Minibinder mutants against a deazaflavin-dependent oxidoreductase

The target is a nitroreductase family deazaflavin-dependent oxidoreductase from Actinomycetes.

Target sequence: MNEPIGLRILRRRMLVRAPIAFYRLGLGFLFGRRMLLLEHAGRRTGRVRRAVLEVTDRPGPGRYVVVSGFGDRAQWFRNVTAEPRVRISVGTRRSAPATAHRVPRDRAAALFADYPRRHPRAWARLEPTVRAACGLGPGEPLAPHVPVVELVLDPR

Starting minibinder: MEAAKRFMISVVEKLRKAKEEGDEEGMKEIRKEGKELVEKAVPDSPELIELKAFLLASVEVLYVFFKDFAP

This is the structural model for those sequences.
């Protein structure tokens, strides 16, 4: 059965919006520490923007590593570069203040070397999408081309 | 909104259990049954089309999360 064109467009929009709505409904805890909600300032408007991101690594308590899968073109990445003071929801923490730090290239390289071992199914899903979005061929190293950000919960 | 939250929590509980048991076919069945329930319970009407789309997308998002991302 073909659904109406309007419903197809709405369903595509809801695939992007649904994870954000989970956090706003108080259901974000269902994703544990594998996903987080980032609340950040739009660099032109100052308005709060929201993105749900996969937690690629957790180097220590209150430290969450995310990657810019669309490279430096991702709006959330550009916004946190301009204003690194953000808020995150992760695990049981809801809209907690945090600070974004760019991860140095050598740490990013180590992360990309290790991630497929830690999460082979997630890697199989994500790697082709990241390479396509960043214009990278097979075997081309990701670290020079895929920005990595560490989100650190502010002290209480 | 409470019924929608209960539905999504129920889907999560079923998917978590099937994931823990390694039951990949059971996870596909949970996804199918969840979408079928939404199709049956939520009419195709202008007032409810956004809710319906949201619930269908939620089942898909939850399925993908437990299949590929959850420990």
């Amino acid at each position: 059965m073909n659904e109406p064109i309007g419903l197809r467009i709405l369903r595509r929009r809801m695939l992007v919006r649904a994870p954000i709505a989970f956090y706003r409904l108080g259901l974000g805890f269902l994703f544990g520490r594998r996903m987080l909600l980032l609340e950040h300032a739009g660099r032109r408007t100052g308005r709060v923007r929201r993105a749900v991101l996969e937690v690629t690594d957790r180097p220590g308590p209150g430290r969450y590593v995310v990657v810019s899968g669309f490279g430096d073109r991702a709006q959330w990445f550009r916004n946190v570069t301009a204003e690194p003071r953000v808020r995150i929801s992760v695990g049981t923490r809801r809209s907690a203040p945090a600070t974004a730090h760019r991860v140095p290239r050598d740490r990013a390289a180590a992360l990309f070397a290790d991630y497929p071992r830690r999460h082979p199914r997630a890697w199989a899903r994500l790697e082709p999408t990241v390479r396509a979005a960043c214009g990278l061929g097979p075997g081309e190293p990701l670290a020079p081309h895929v920005p990595v950000v560490e989100l650190v919960l502010d002290p209480r | 909104m409470e019924a929608a939250k209960r539905f999504m929590i129920s889907v999560v509980e079923k998917l978590r259990k099937a994931k823990e048991e390694g039951d990949e076919e059971g996870m596909k069945e949970i996804r199918k049954e969840g979408k079928e329930l939404v199709e049956k319970a939520v009419p195709d009407s202008p007032e409810l089309i956004e809710l319906k789309a949201f619930l269908l997308a939620s089942v898909e998002v939850l399925y993908v999360f437990f299949k590929d991302f959850a420990p």

All structures and binding outcomes here are computational predictions, and none has been measured.

The way I read the prediction, D68Y is a non-event for binding. Binder D68, in helix 3, leans on target R121 and forms a salt bridge with R125. Tyrosine gives up both interactions but lies against R125 and keeps the backbone hydrogen bond to target A122. Binder K67 also ceases to sit near the like charge of R125, so gains and losses may cancel. The starting design remains the current lead.

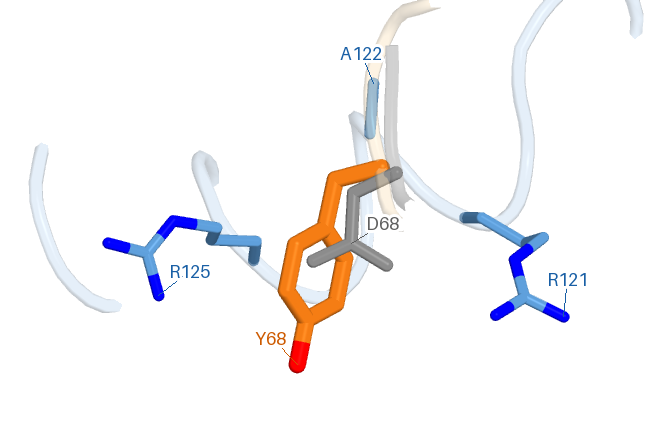
D68Y beside target R121, A122 and R125, with the old side chain in gray, the new one in orange and target residues in blue. These views use one predicted model apiece and draw its polar contacts as dashes; only those that persist from model to model count as bonds in the text.

The F65Y change seems to do nothing to predicted binding. In helix 3, binder F65 rests against target F31, R34 and M35. Tyrosine keeps these contacts and adds a hydrogen bond to the F31 backbone. A hydroxyl must shed water to make such a bond, which may be why it brings no net benefit.

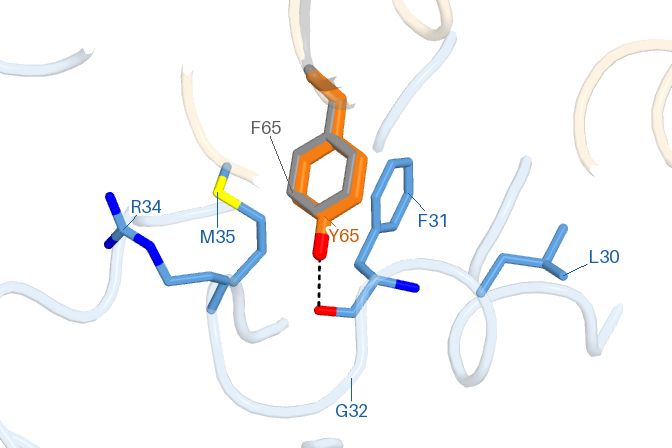
F65Y with target F31, R34 and M35.

Under F54V, modelled binding to the target is essentially unaffected. The phenylalanine in binder helix 3 reaches target A18 and A21, whereas the smaller valine meets M14. One hydrophobic contact apparently substitutes for another, and the current lead keeps F54.

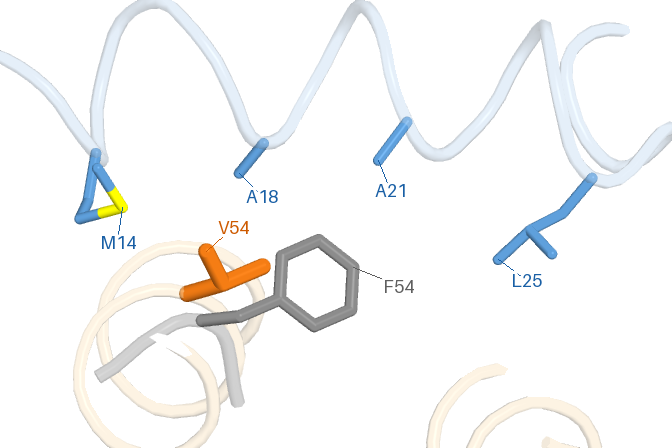
F54V with target M14, A18 and A21.

Mutant V61E has diminished predicted binding. Binder V61, in helix 3, sits against target P19, and glutamate contacts L15 instead. The likely cost is a carboxylate placed among nonpolar side chains that cannot compensate for its charge.

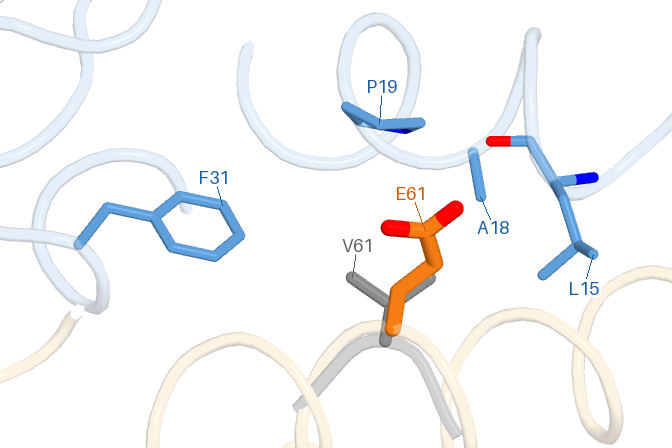
V61E with target L15, A18, P19 and F31.

As I see the model, L62F is neither a gain nor a loss. The helix 3 leucine touches target F22 and F31, and phenylalanine extends to L30 as well. Elsewhere, binder K52 and L56 pick up target L7, and binder V61 picks up F31. The broader contact brings no advantage, so L62 stays.

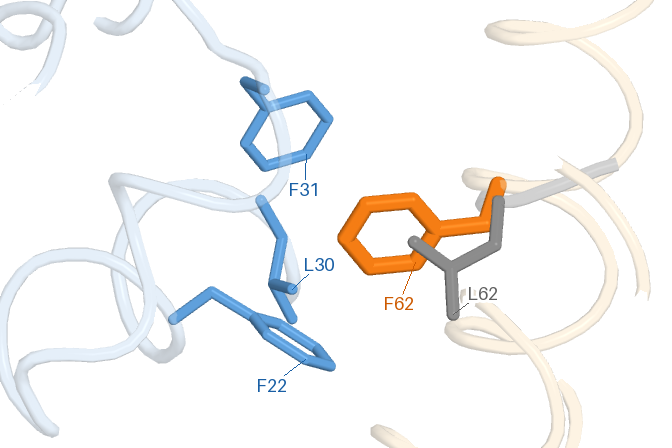
L62F with target F22, L30 and F31.

The F65D change seems to hurt predicted binding badly. Aspartate still touches target F31 and forms a salt bridge with R34, but it loses M35. Binder F69 also loses its backbone hydrogen bond to R34, although binder A70 now meets that arginine. I infer that a charge pair is a poor replacement for a ring covering this largely hydrophobic patch.

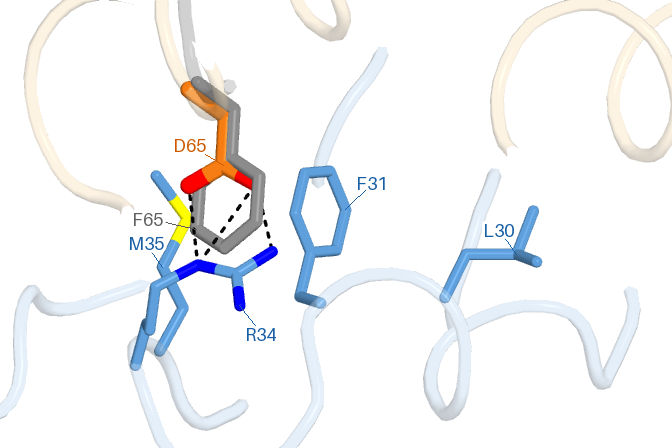
F65D with target F31, R34 and M35.

Under V61M, computed binding is about the same. Methionine keeps the valine's contact with target P19 and reaches A18, F22 and F31, while binder F54 gains target L25. Set beside V61E, this suggests that nonpolar character matters more than size at position 61. The starting design is still the current lead.

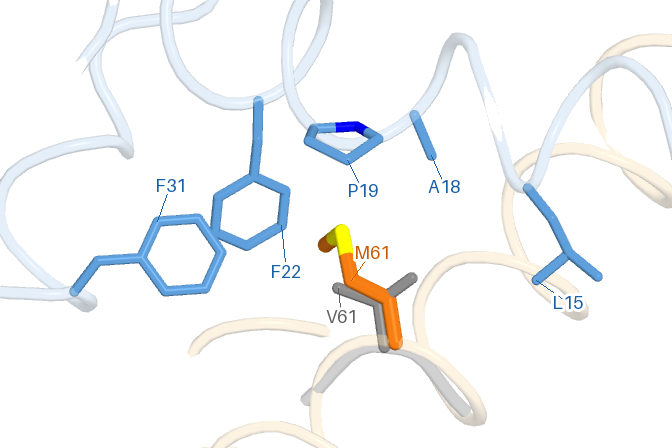
V61M with target A18, P19, F22 and F31.

Mutant E50R has its predicted binding preserved. Binder E50, early in helix 3, lies against target L10, and arginine only grazes L10 and M14. Neither side chain has a charged partner on the target, which may explain why reversing the charge matters so little.

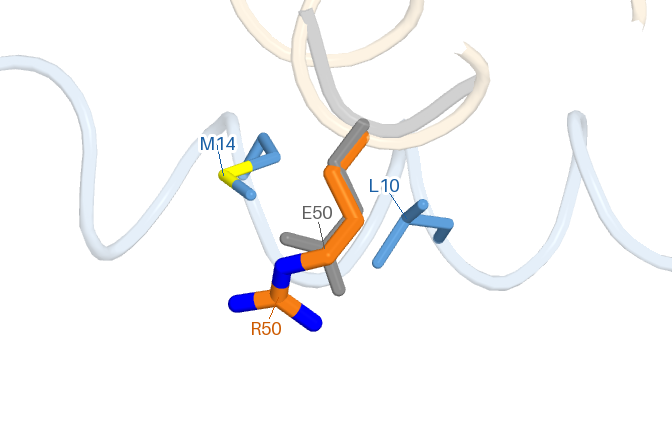
E50R with target L10 and M14.

By my reading, M8I is a gain for predicted binding. In binder helix 1, methionine and isoleucine both nestle against target F22 and L27, and the only other difference is that binder L62 loses target F31. The contacts do not explain the gain, though a less flexible side chain may be cheaper to fix in place. The M8I mutant becomes the current lead.

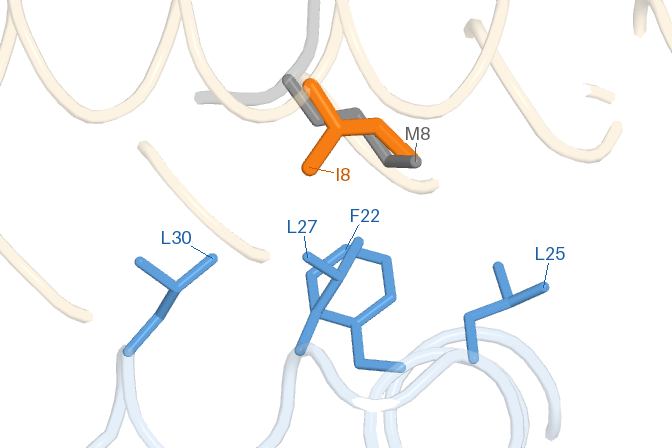
M8I with target F22, L25, L27 and L30.

The I8R change appears to hurt modelled binding severely. Isoleucine sits against target F22 and L27, but with arginine the complex cannot be placed reliably, so there are no new contacts to read. A long, charged side chain probably does not suit this hydrophobic spot. I8 stays.

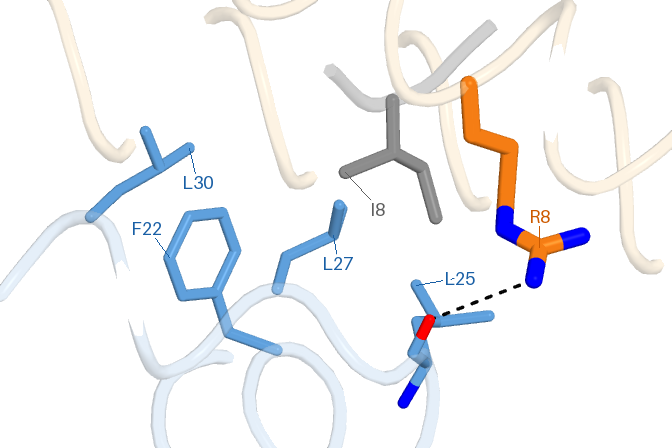
I8R with target F22 and L27.

Under A57S, predicted binding is essentially unchanged. Like alanine, serine at this helix 3 position fits against target M14 and L15, and it adds a hydrogen bond to the R11 backbone. Binder K52 gains target L7, and binder F54 gains target L25. A small polar group seems tolerated, but the mutation is not carried forward.

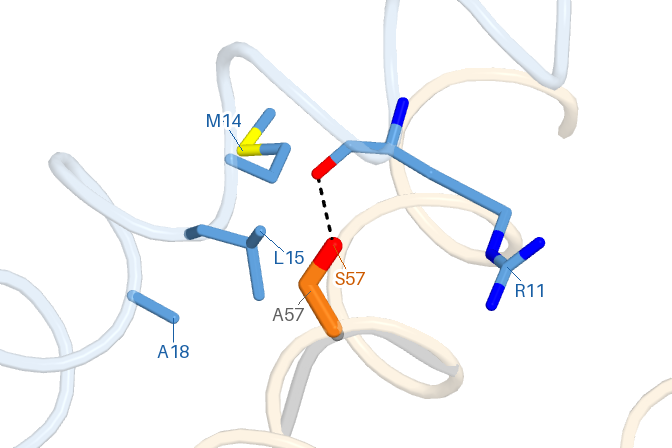
A57S with target R11, M14 and L15.

Mutant L62K has sharply diminished predicted binding. In the current lead, binder L62 contacts target F22, and the lysine version yields no trustworthy bound arrangement. Since phenylalanine is tolerated here in the starting design, the likelier problem is burying a charge rather than adding bulk.

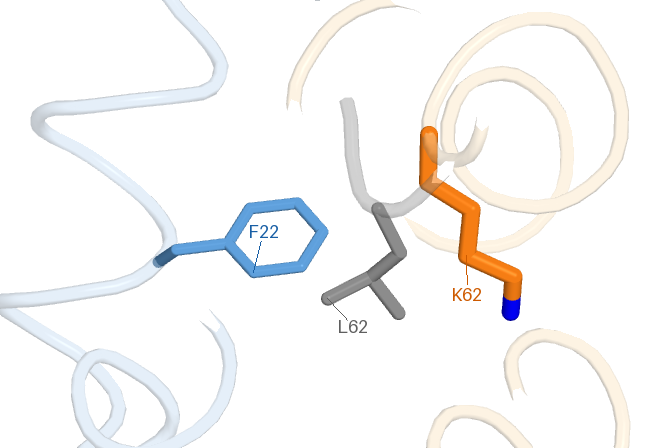
L62K with target F22.

The way I see it, D68Y on the M8I background is a non-event for computed binding. Here the aspartate forms salt bridges with target R121 and R125. Tyrosine lies along both arginines and retains the backbone hydrogen bond to A122. Target R125 loses its contact with binder F69, but also its unfavorable closeness to binder K67. The salt bridges appear replaceable, though the current lead keeps D68.

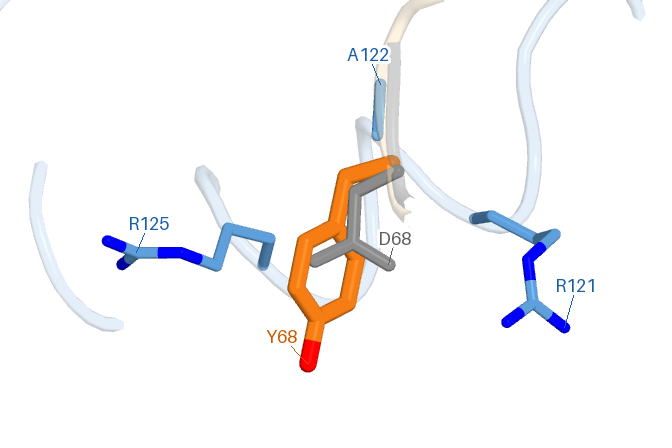
D68Y on the M8I background, with target R121, A122 and R125.

The V12A change seems to help predicted binding. Alanine in binder helix 1 keeps the valine's contact with target L30, while in helix 3, binder F54 gains target L25 and binder V61 gains target F31. The smaller side chain may let the binder settle closer, although the same added contacts also appear in neutral mutants. The current lead now carries M8I and V12A.

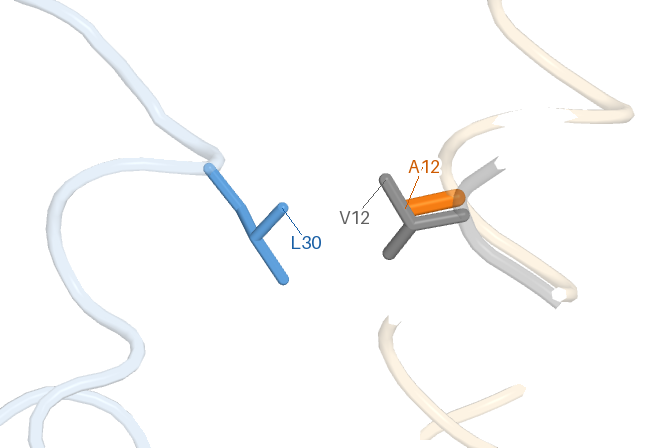
V12A with target L30.

Under E50R, modelled binding of this new lead is much the same. The glutamate now only brushes target M14, whereas arginine rests on target L10, as does binder I49 in this mutant. Position 50 again looks indifferent to the sign of its charge, and E50 is retained.

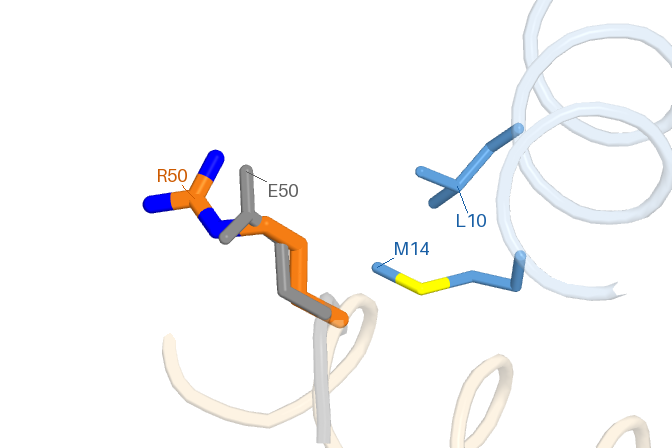
E50R on the M8I and V12A background, with target L10 and M14.

Mutant V64I preserves predicted binding. Valine and isoleucine in helix 3 both lie against target R125, and binder I49 gains target L10. The extra carbon finds no new partner, consistent with the flat result.

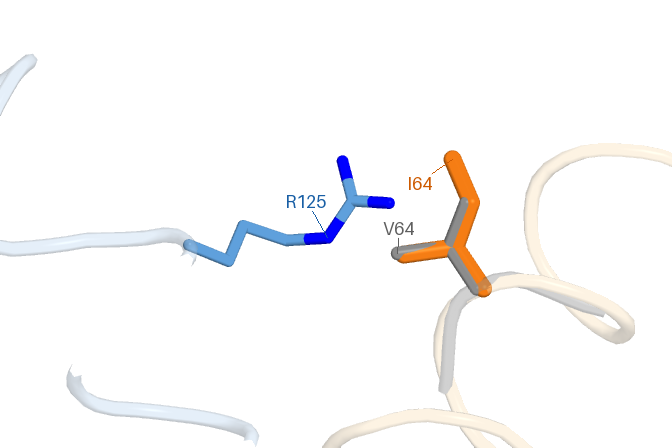
V64I with target R125.

I read F65I as a loss for predicted binding. Isoleucine holds on to target F31 and M35 but lacks the phenylalanine's contact with R34. With tyrosine neutral and aspartate far worse in the starting design, the series suggests that hydrophobicity does part of the job, and that an aromatic ring spanning the patch does it best.

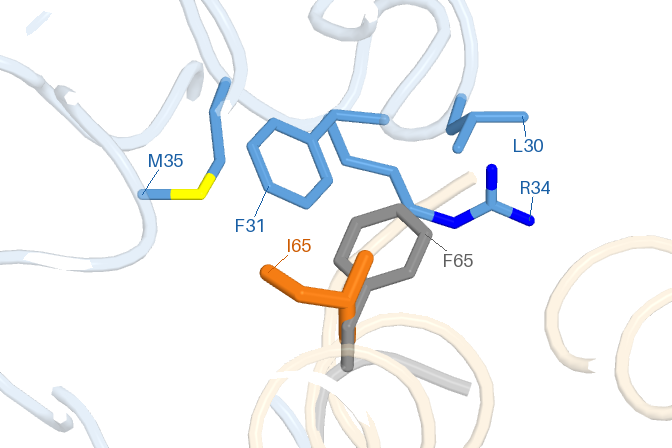
F65I with target F31, R34 and M35.

The K5L change seems to make no real difference to computed binding. Binder K5, in helix 1, hydrogen bonds to the backbone of target L25 and touches L27. Leucine trades that bond for nonpolar contact with L25 and keeps L27. Binder M1 loses target L25, while binder I49 gains target L10. The exchange looks even, and K5 stays.

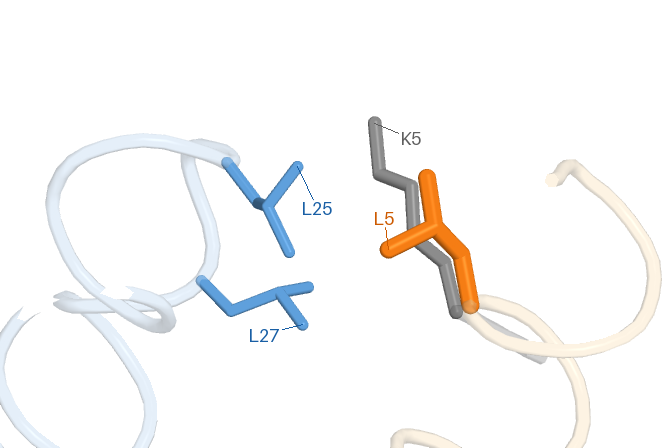
K5L with target L25 and L27.

The best design overall carries M8I and V12A. It is predicted to bind far better than the start, and its interface is modelled with confidence.

Final sequence: MEAAKRFIISVAEKLRKAKEEGDEEGMKEIRKEGKELVEKAVPDSPELIELKAFLLASVEVLYVFFKDFAP

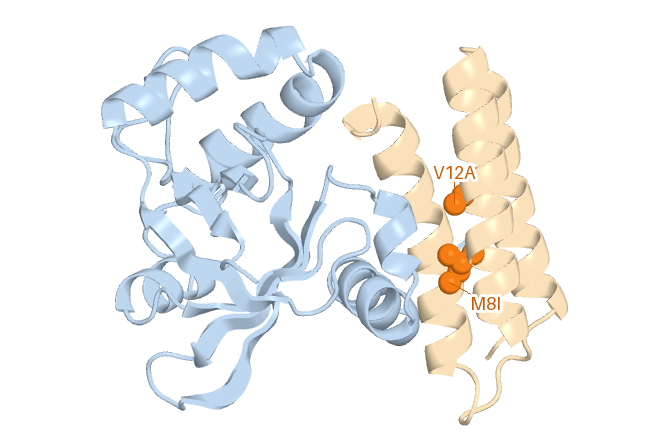
The whole final complex, with the target in pale blue, the binder in pale orange and the side chains of binder I8 and A12 as orange spheres.

The predictions favor a binder that covers the target's hydrophobic surface from L7 to F31 with nonpolar side chains. In binder helix 1, they prefer isoleucine to methionine at position 8, against target F22 and L27, and alanine to valine at position 12, against target L30. In helix 3, they favor valine or methionine at 61 by target P19, leucine or phenylalanine at 62 by target F22, and an aromatic ring at 65 across target F31, R34 and M35. Binder F69 also contacts target R34, E54, A122, R125 and L126, though no mutant tests its importance.

Binder positions 5, 50, 54, 57, 64 and 68 tolerate the substitutions tried, and an extra hydrogen bond or a wider contact does not by itself improve predicted binding. The changes to avoid are removing the ring at 65 and putting charge at 8, 61, 62 or 65, even where a salt bridge to target R34 is on offer.